Scientist: The target is a SnoaL-like domain-containing protein: MTPTEIVTALWDRMQARDWAGVEALLAEDVVVEWPVSAERIVGRDNYLRVNAEYPEGWSIRLLRTVAAGDTVVSEVEVPHETMGIHRVASFWTVWDGRIVAGREYWSELGSDPSPSWRADFVQPM

The starting binder is this nanobody: EVQLVESGGGLVQPGGSLRLSCAASGFSIENSYISWVRQAPGKGLEWIGRIDQEGNTKYNPSLKSLVTISRDNSKNTLYLQMNSLRAEDTATYYCARVDFPEKPSIFGAKIYWGQGTTVTVSS

Modelled complex:
Amino acid sequence: MTPTEIVTALWDRMQARDWAGVEALLAEDVVVEWPVSAERIVGRDNYLRVNAEYPEGWSIRLLRTVAAGDTVVSEVEVPHETMGIHRVASFWTVWDGRIVAGREYWSELGSDPSPSWRADFVQPM
Amino acid sequence: EVQLVESGGGLVQPGGSLRLSCAASGFSIENSYISWVRQAPGKGLEWIGRIDQEGNTKYNPSLKSLVTISRDNSKNTLYLQMNSLRAEDTATYYCARVDFPEKPSIFGAKIYWGQGTTVTVSS
């Protein structure tokens, strides 16, 4: 599998709740960083558990991927039926057919009103 | 016992407005994360918006400017104001309390649902 195919499979298997299939894509000692909350997840088992125990109601929509060698960046939207809509930009390092590192920037959608200093220059997406 | 009871649904004409209520008992809404969620006939659940423990609101971008969430802590009641209603806004509307476990993780978050109130937008 190419690095892009591995990252695409990661998100597809998460959407399917195929945790055994997700496990197969990850190095045992993978580290995933979450800079926005200043947290890191050390190890494949911890990463699987964090995602598998997130309260149900979420879904995955892969918006795009960009690859450069062993680095793949994915942009994903994660609607949750009760916990809001998030987007995540994830930087993945792939080595020897497995994800060995990740850095994910999670953001909650739903902006506050624009402050007055820029209100004349922006519009809703 | 934690309970959420929605009310204020009914028949409304297109272009009209409606305010739904979510009366809470067994907990204080002041320090709670509560979402409004709807389900159109034959469709899945759609997140409308939420108020968090600090009182900050966020809305589904597809519904922003059409809805407003507010609360009255003295009545322990959350509100959903809906304006410029369309036929596609016909749905059952739920409020849902999300209980997050203590820091640092969201592991084991629990969701308490109301029974729902039905809004029909029709001429």

Where does it sit?

Colleague: Against target loops around Tyr54, Thr82 and Leu109. Its framework and CDR3 surround target Thr82, CDR1 and CDR3 cover Met83, and CDR2 reaches Glu108 and Gly110. Numbering is sequential along each chain. All structures and outcomes here are computed, not measured.

Scientist: How do tyrosine in place of binder Val98, lysine in place of Phe107 and valine in place of Ala109 affect binding?

Colleague: Very negatively, the predictions suggest. The original CDR3 residues touch target Thr82, Met83, Glu53 and Pro55; the variant has no reliable placement. Crowding is plausible, but no mutation is isolated.

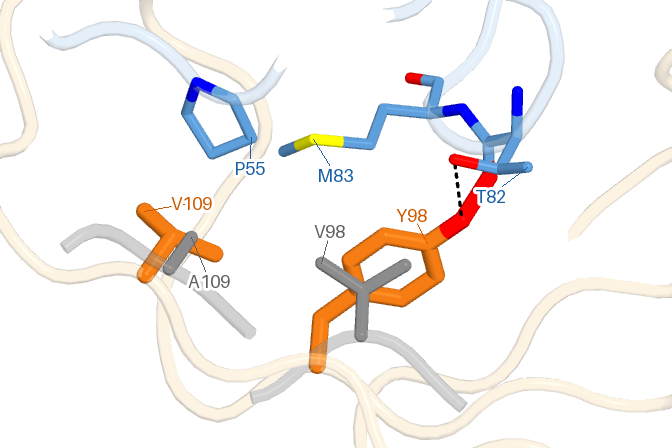
Tyrosine and valine in place of Val98 and Ala109 near target Pro55, Thr82 and Met83, with old side chains gray, new orange and the target blue. Only one of the repeated predictions is pictured each time, with dashes for its possible hydrogen bonds; the text goes by what most predictions agree on, which may be fewer bonds.

Scientist: Are aspartate in place of Glu54, glutamate in place of Tyr59 and proline in place of Ile106 beneficial?

Colleague: Yes, as modelled, and this becomes the reference. Binder positions 54 and 59 make little or no contact, while 106 trades packing against target Tyr54 for grazing Glu53. The contacts don't explain the gain.

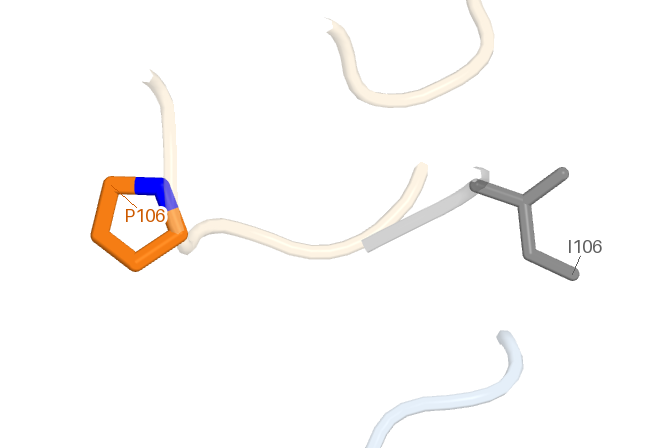
Proline in place of Ile106, with the old binder overlaid on the new pose.

Scientist: Is complex formation favoured or disfavoured by glycine in place of Asn31?

Colleague: Neither, by prediction, so the reference stays. Neither residue at this CDR1 position steadily touches the target.

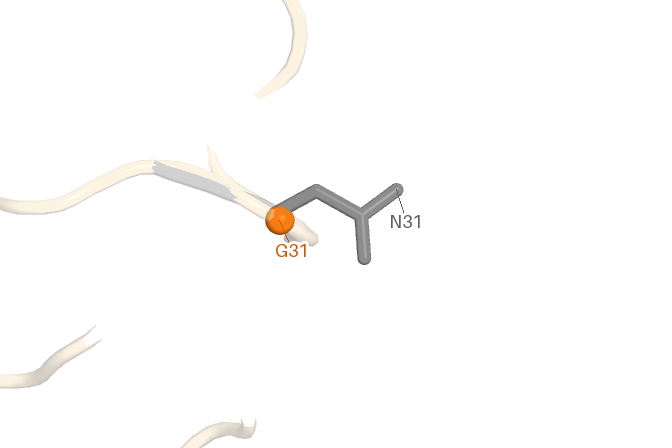
Glycine in place of Asn31.

Scientist: What is the impact of isoleucine in place of both Tyr33 and Lys58, with glycine in place of Ile111?

Colleague: Strongly negative in the model, with no credible pose. The step removes side chains that hydrogen-bond to target Met83's backbone, pair with Asp112 and cover Thr82, respectively. Any of these losses could matter.

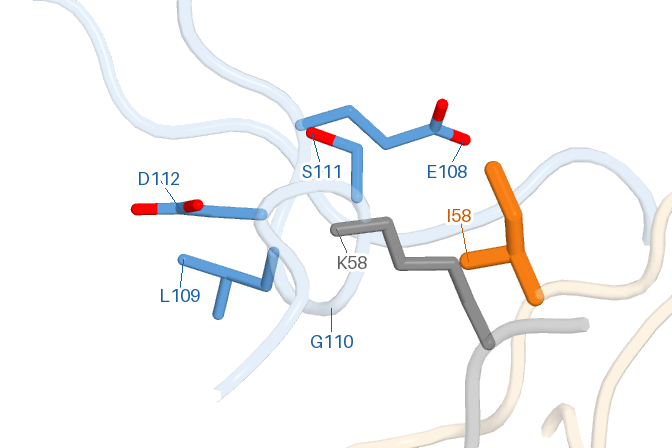
Isoleucine in place of Lys58, beside target Glu108 through Asp112.

Scientist: Do valine in place of Ile29, glycine in place of Asn31 and asparagine in place of Lys58 help engagement?

Colleague: Yes, predicted binding improves, and all three enter the reference. Position 58 stays against target Gly110 and swaps its Asp112 salt bridge for a hydrogen bond to Leu109's backbone, while binder Tyr33 loses its bond to Met83. A short amide may suit this loop, though the two noncontacting CDR1 mutations could also contribute.

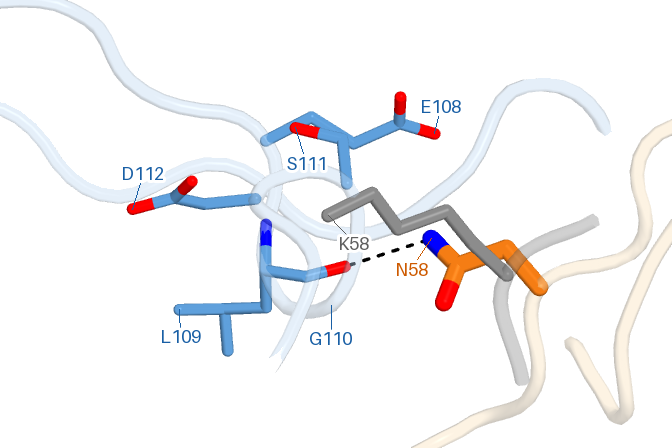
Asparagine in place of Lys58, beside target Glu108 through Asp112.

Scientist: Do leucine in place of Asn58, isoleucine in place of Val98 and phenylalanine in place of Pro106 favour or disfavour the complex?

Colleague: They are predicted to disfavour it heavily. Leucine's side chain cannot hydrogen-bond to target Leu109, isoleucine keeps Met83 but loses Thr82, and phenylalanine gives up the contacts proline now makes with Tyr54 and Pro55.

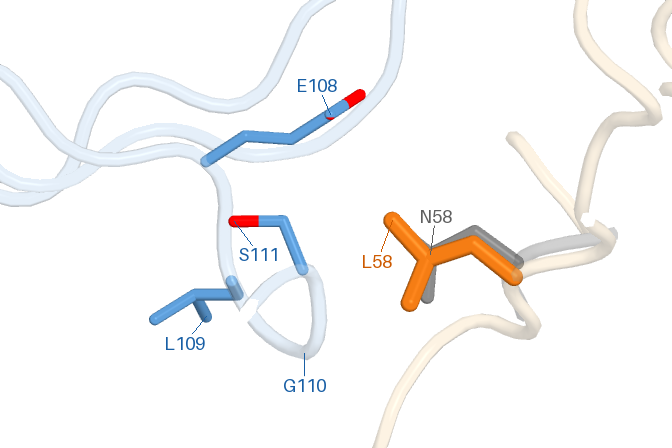
Leucine in place of Asn58, beside target Glu108 through Ser111.

Scientist: How would you describe the effect of glutamine in place of Tyr33, glycine in place of Val98 and valine in place of Pro106?

Colleague: Sharply negative, as computed, with no dependable pose. The first two mutations remove nonpolar surface around target Met83, which may undermine the interface.

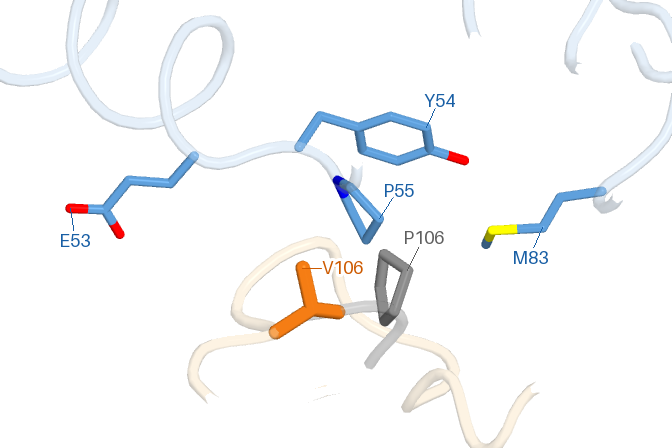
Valine in place of Pro106, overlaid on the earlier pose near target Tyr54, Pro55 and Met83.

Scientist: Is there a benefit from asparagine in place of Arg50, tyrosine in place of Asn58 and methionine in place of Pro106?

Colleague: No, a large loss is predicted, and no convincing complex emerges. Giving up both the salt bridge to target Glu108 and asparagine's bond to Leu109 may leave CDR2 unanchored.

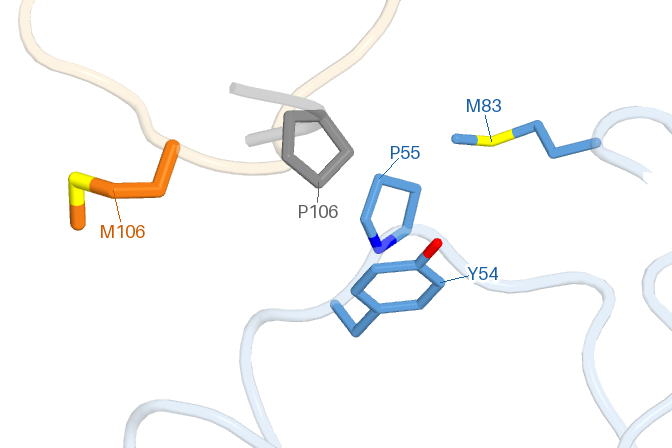
Methionine in place of Pro106, overlaid on the earlier pose near target Tyr54, Pro55 and Met83.

Scientist: Is binding favoured or disfavoured by valine in place of Asn58?

Colleague: Disfavoured, the model says. Valine lies against target Leu109 and Gly110 without the backbone bond, and binder Asn60 leaves target Ile85. New hydrogen bonds from binder Tyr33 to Met83 and Glu108 apparently don't compensate.

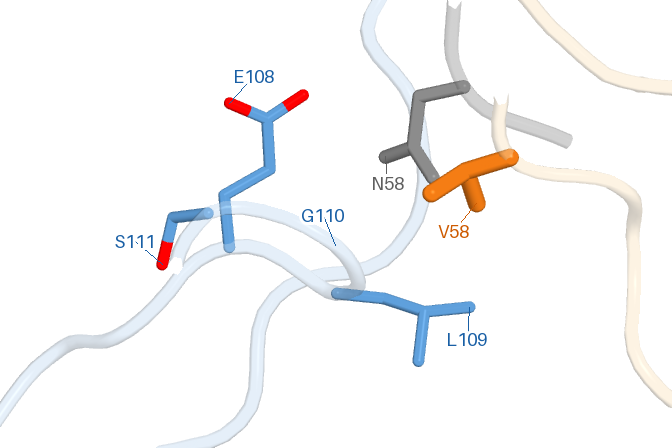
Valine in place of Asn58, beside target Glu108 through Ser111.

Scientist: What impact does arginine in place of Glu30 have?

Colleague: A negligible one is expected. Neither charge makes lasting target contact, and binder Pro106 slips off target Tyr54 and Pro55 without evident cost.

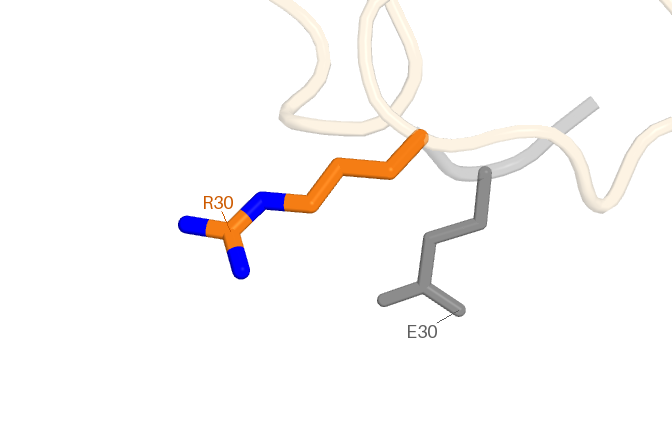
Arginine in place of Glu30, with the old binder overlaid on the new pose.

Scientist: Can arginine in place of Tyr33 be regarded as beneficial?

Colleague: No, it is computed to be very detrimental, leaving no trustworthy pose. The ring rests on target Met83, whose nonpolar side chain probably suits a charged neighbour poorly.

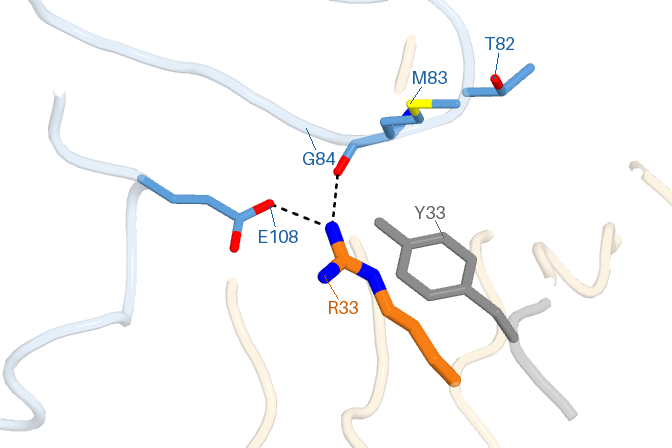
Arginine in place of Tyr33, near target Thr82, Met83 and Glu108.

Scientist: Does tryptophan in place of Phe107 favour or disfavour the complex?

Colleague: Neither, as predicted, so phenylalanine stays. The larger ring keeps target Val50 and Glu53, adds Trp34 and Tyr54, and hydrogen-bonds to Val50's backbone, while binder Pro106 loses Pro55. Extra contact need not improve a design.

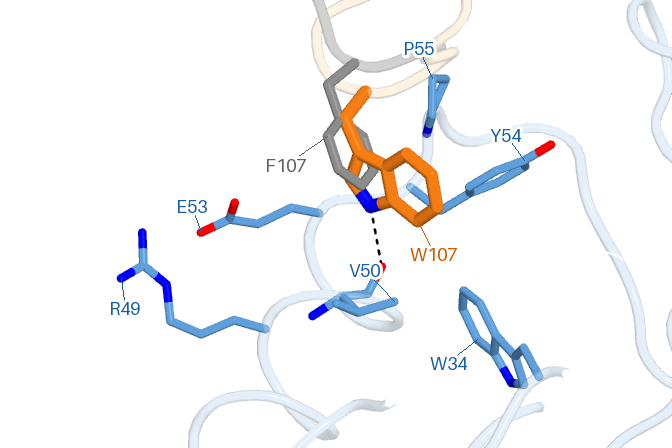
Tryptophan in place of Phe107, near target Trp34, Val50, Glu53 and Tyr54.

Scientist: How is binding affected by tyrosine in place of both Arg50 and Pro106, with serine in place of Ala96?

Colleague: Negligibly, in the prediction, and none is kept. Tyr50 replaces the salt bridge to target Glu108 with a hydrogen bond and leans on Met83, perhaps an adequate substitute. Position 96 still only brushes Thr82, Tyr106 makes no stable contact, and binder Asn60 loses Ile85.

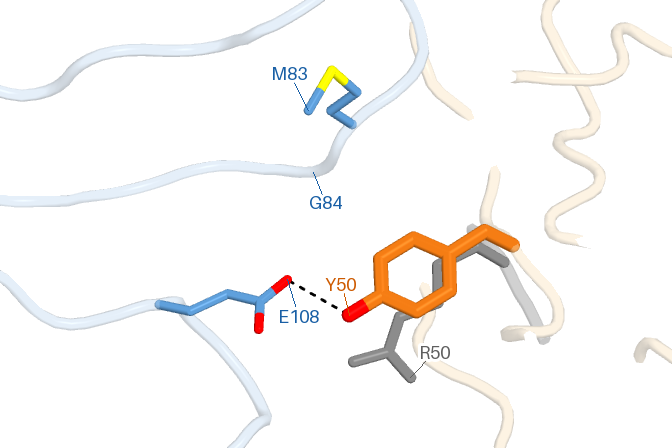
Tyrosine in place of Arg50, near target Met83, Gly84 and Glu108.

Scientist: Is leucine in place of Asn58 beneficial on its own?

Colleague: No, predicted binding is far worse. Leucine touches target Glu108 and Gly110 but loses the Leu109 bond, and binder Asn60 and Pro106 leave Ile85 and Pro55. This mutation could alone account for the earlier step containing it.

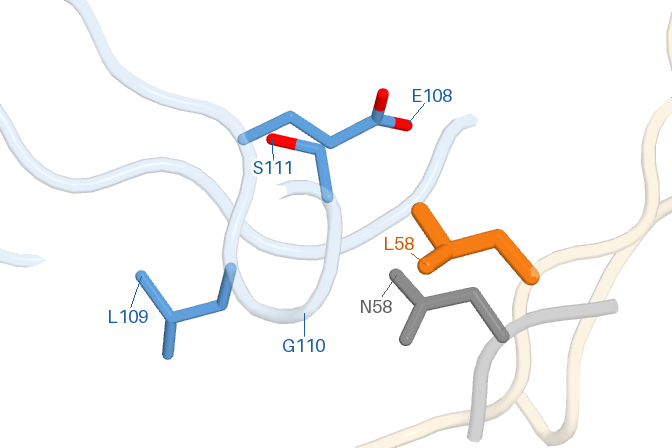
Leucine in place of Asn58, beside target Glu108 through Ser111.

Scientist: Is association favoured or disfavoured by serine in place of Asn58, methionine in place of Phe100 and arginine in place of Lys110?

Colleague: Strongly disfavoured, by computation. Serine keeps the bond to target Leu109 but loses Gly110, methionine keeps Met83 and adds Pro55, and binder position 110 stays out of contact. The bond alone may be insufficient, or the ring at 100 may matter.

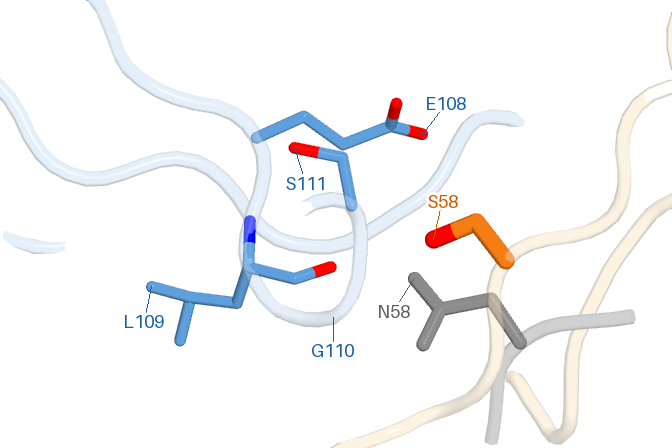
Serine in place of Asn58, beside target Glu108 through Ser111.

Scientist: How would you describe the impact of tyrosine in place of Glu59?

Colleague: Positive, according to the model, so the starting residue returns to the reference. Neither side chain holds a target contact here, leaving the gain unexplained. A winning combination can evidently include a mutation worth undoing later.

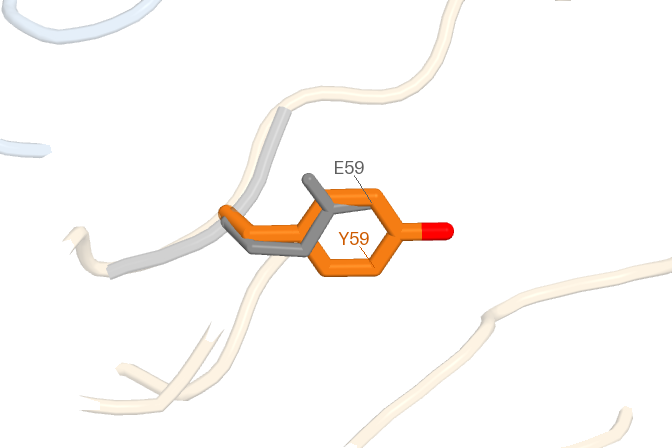
Tyrosine in place of Glu59.

Scientist: Does engagement benefit from glycine in place of both Arg50 and Pro106, with isoleucine in place of Asn58?

Colleague: No, it is predicted to suffer greatly, with no settled pose. The polar partners of target Glu108 and Leu109 disappear, and glycine may loosen CDR3 beside Tyr54 and Pro55.

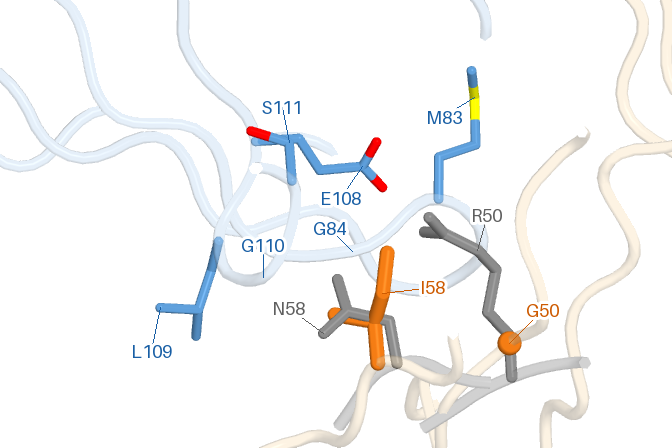
Isoleucine and glycine in place of Asn58 and Arg50, near target Met83, Glu108, Leu109 and Gly110.

Scientist: Which design is best overall?

Colleague: This one: EVQLVESGGGLVQPGGSLRLSCAASGFSVEGSYISWVRQAPGKGLEWIGRIDQDGNTNYNPSLKSLVTISRDNSKNTLYLQMNSLRAEDTATYYCARVDFPEKPSPFGAKIYWGQGTTVTVSS

It carries Val29, Gly31, Asp54, Asn58 and Pro106. Its predicted binding is far better than the starting design's, with moderate confidence in the interface.

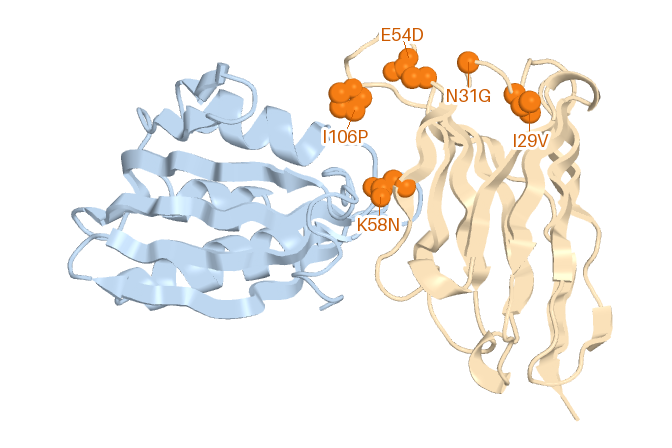
The final complex, with the target pale blue, the binder pale orange and mutated side chains as orange spheres.

Scientist: What does this target want from a binder?

Colleague: The predictions favour nonpolar cover for target Glu81 through Ile85. Binder Val37, Trp47, Ile111 and Trp113 surround Thr82, Ser35 bonds to its backbone, and Val98 and Phe100 meet Met83. Binder Pro106, Phe107 and Ala109 cover the patch around target Tyr54, where tryptophan at 107 brings no gain.

In CDR2 they favour polar partners: arginine, or possibly tyrosine, at 50 for target Glu108, and asparagine at 58, which both bonds to Leu109's backbone and fits against Gly110. They argue against leucine or valine at 58, and against arginine at 33, even though Tyr33 is not among the final design's steady contacts.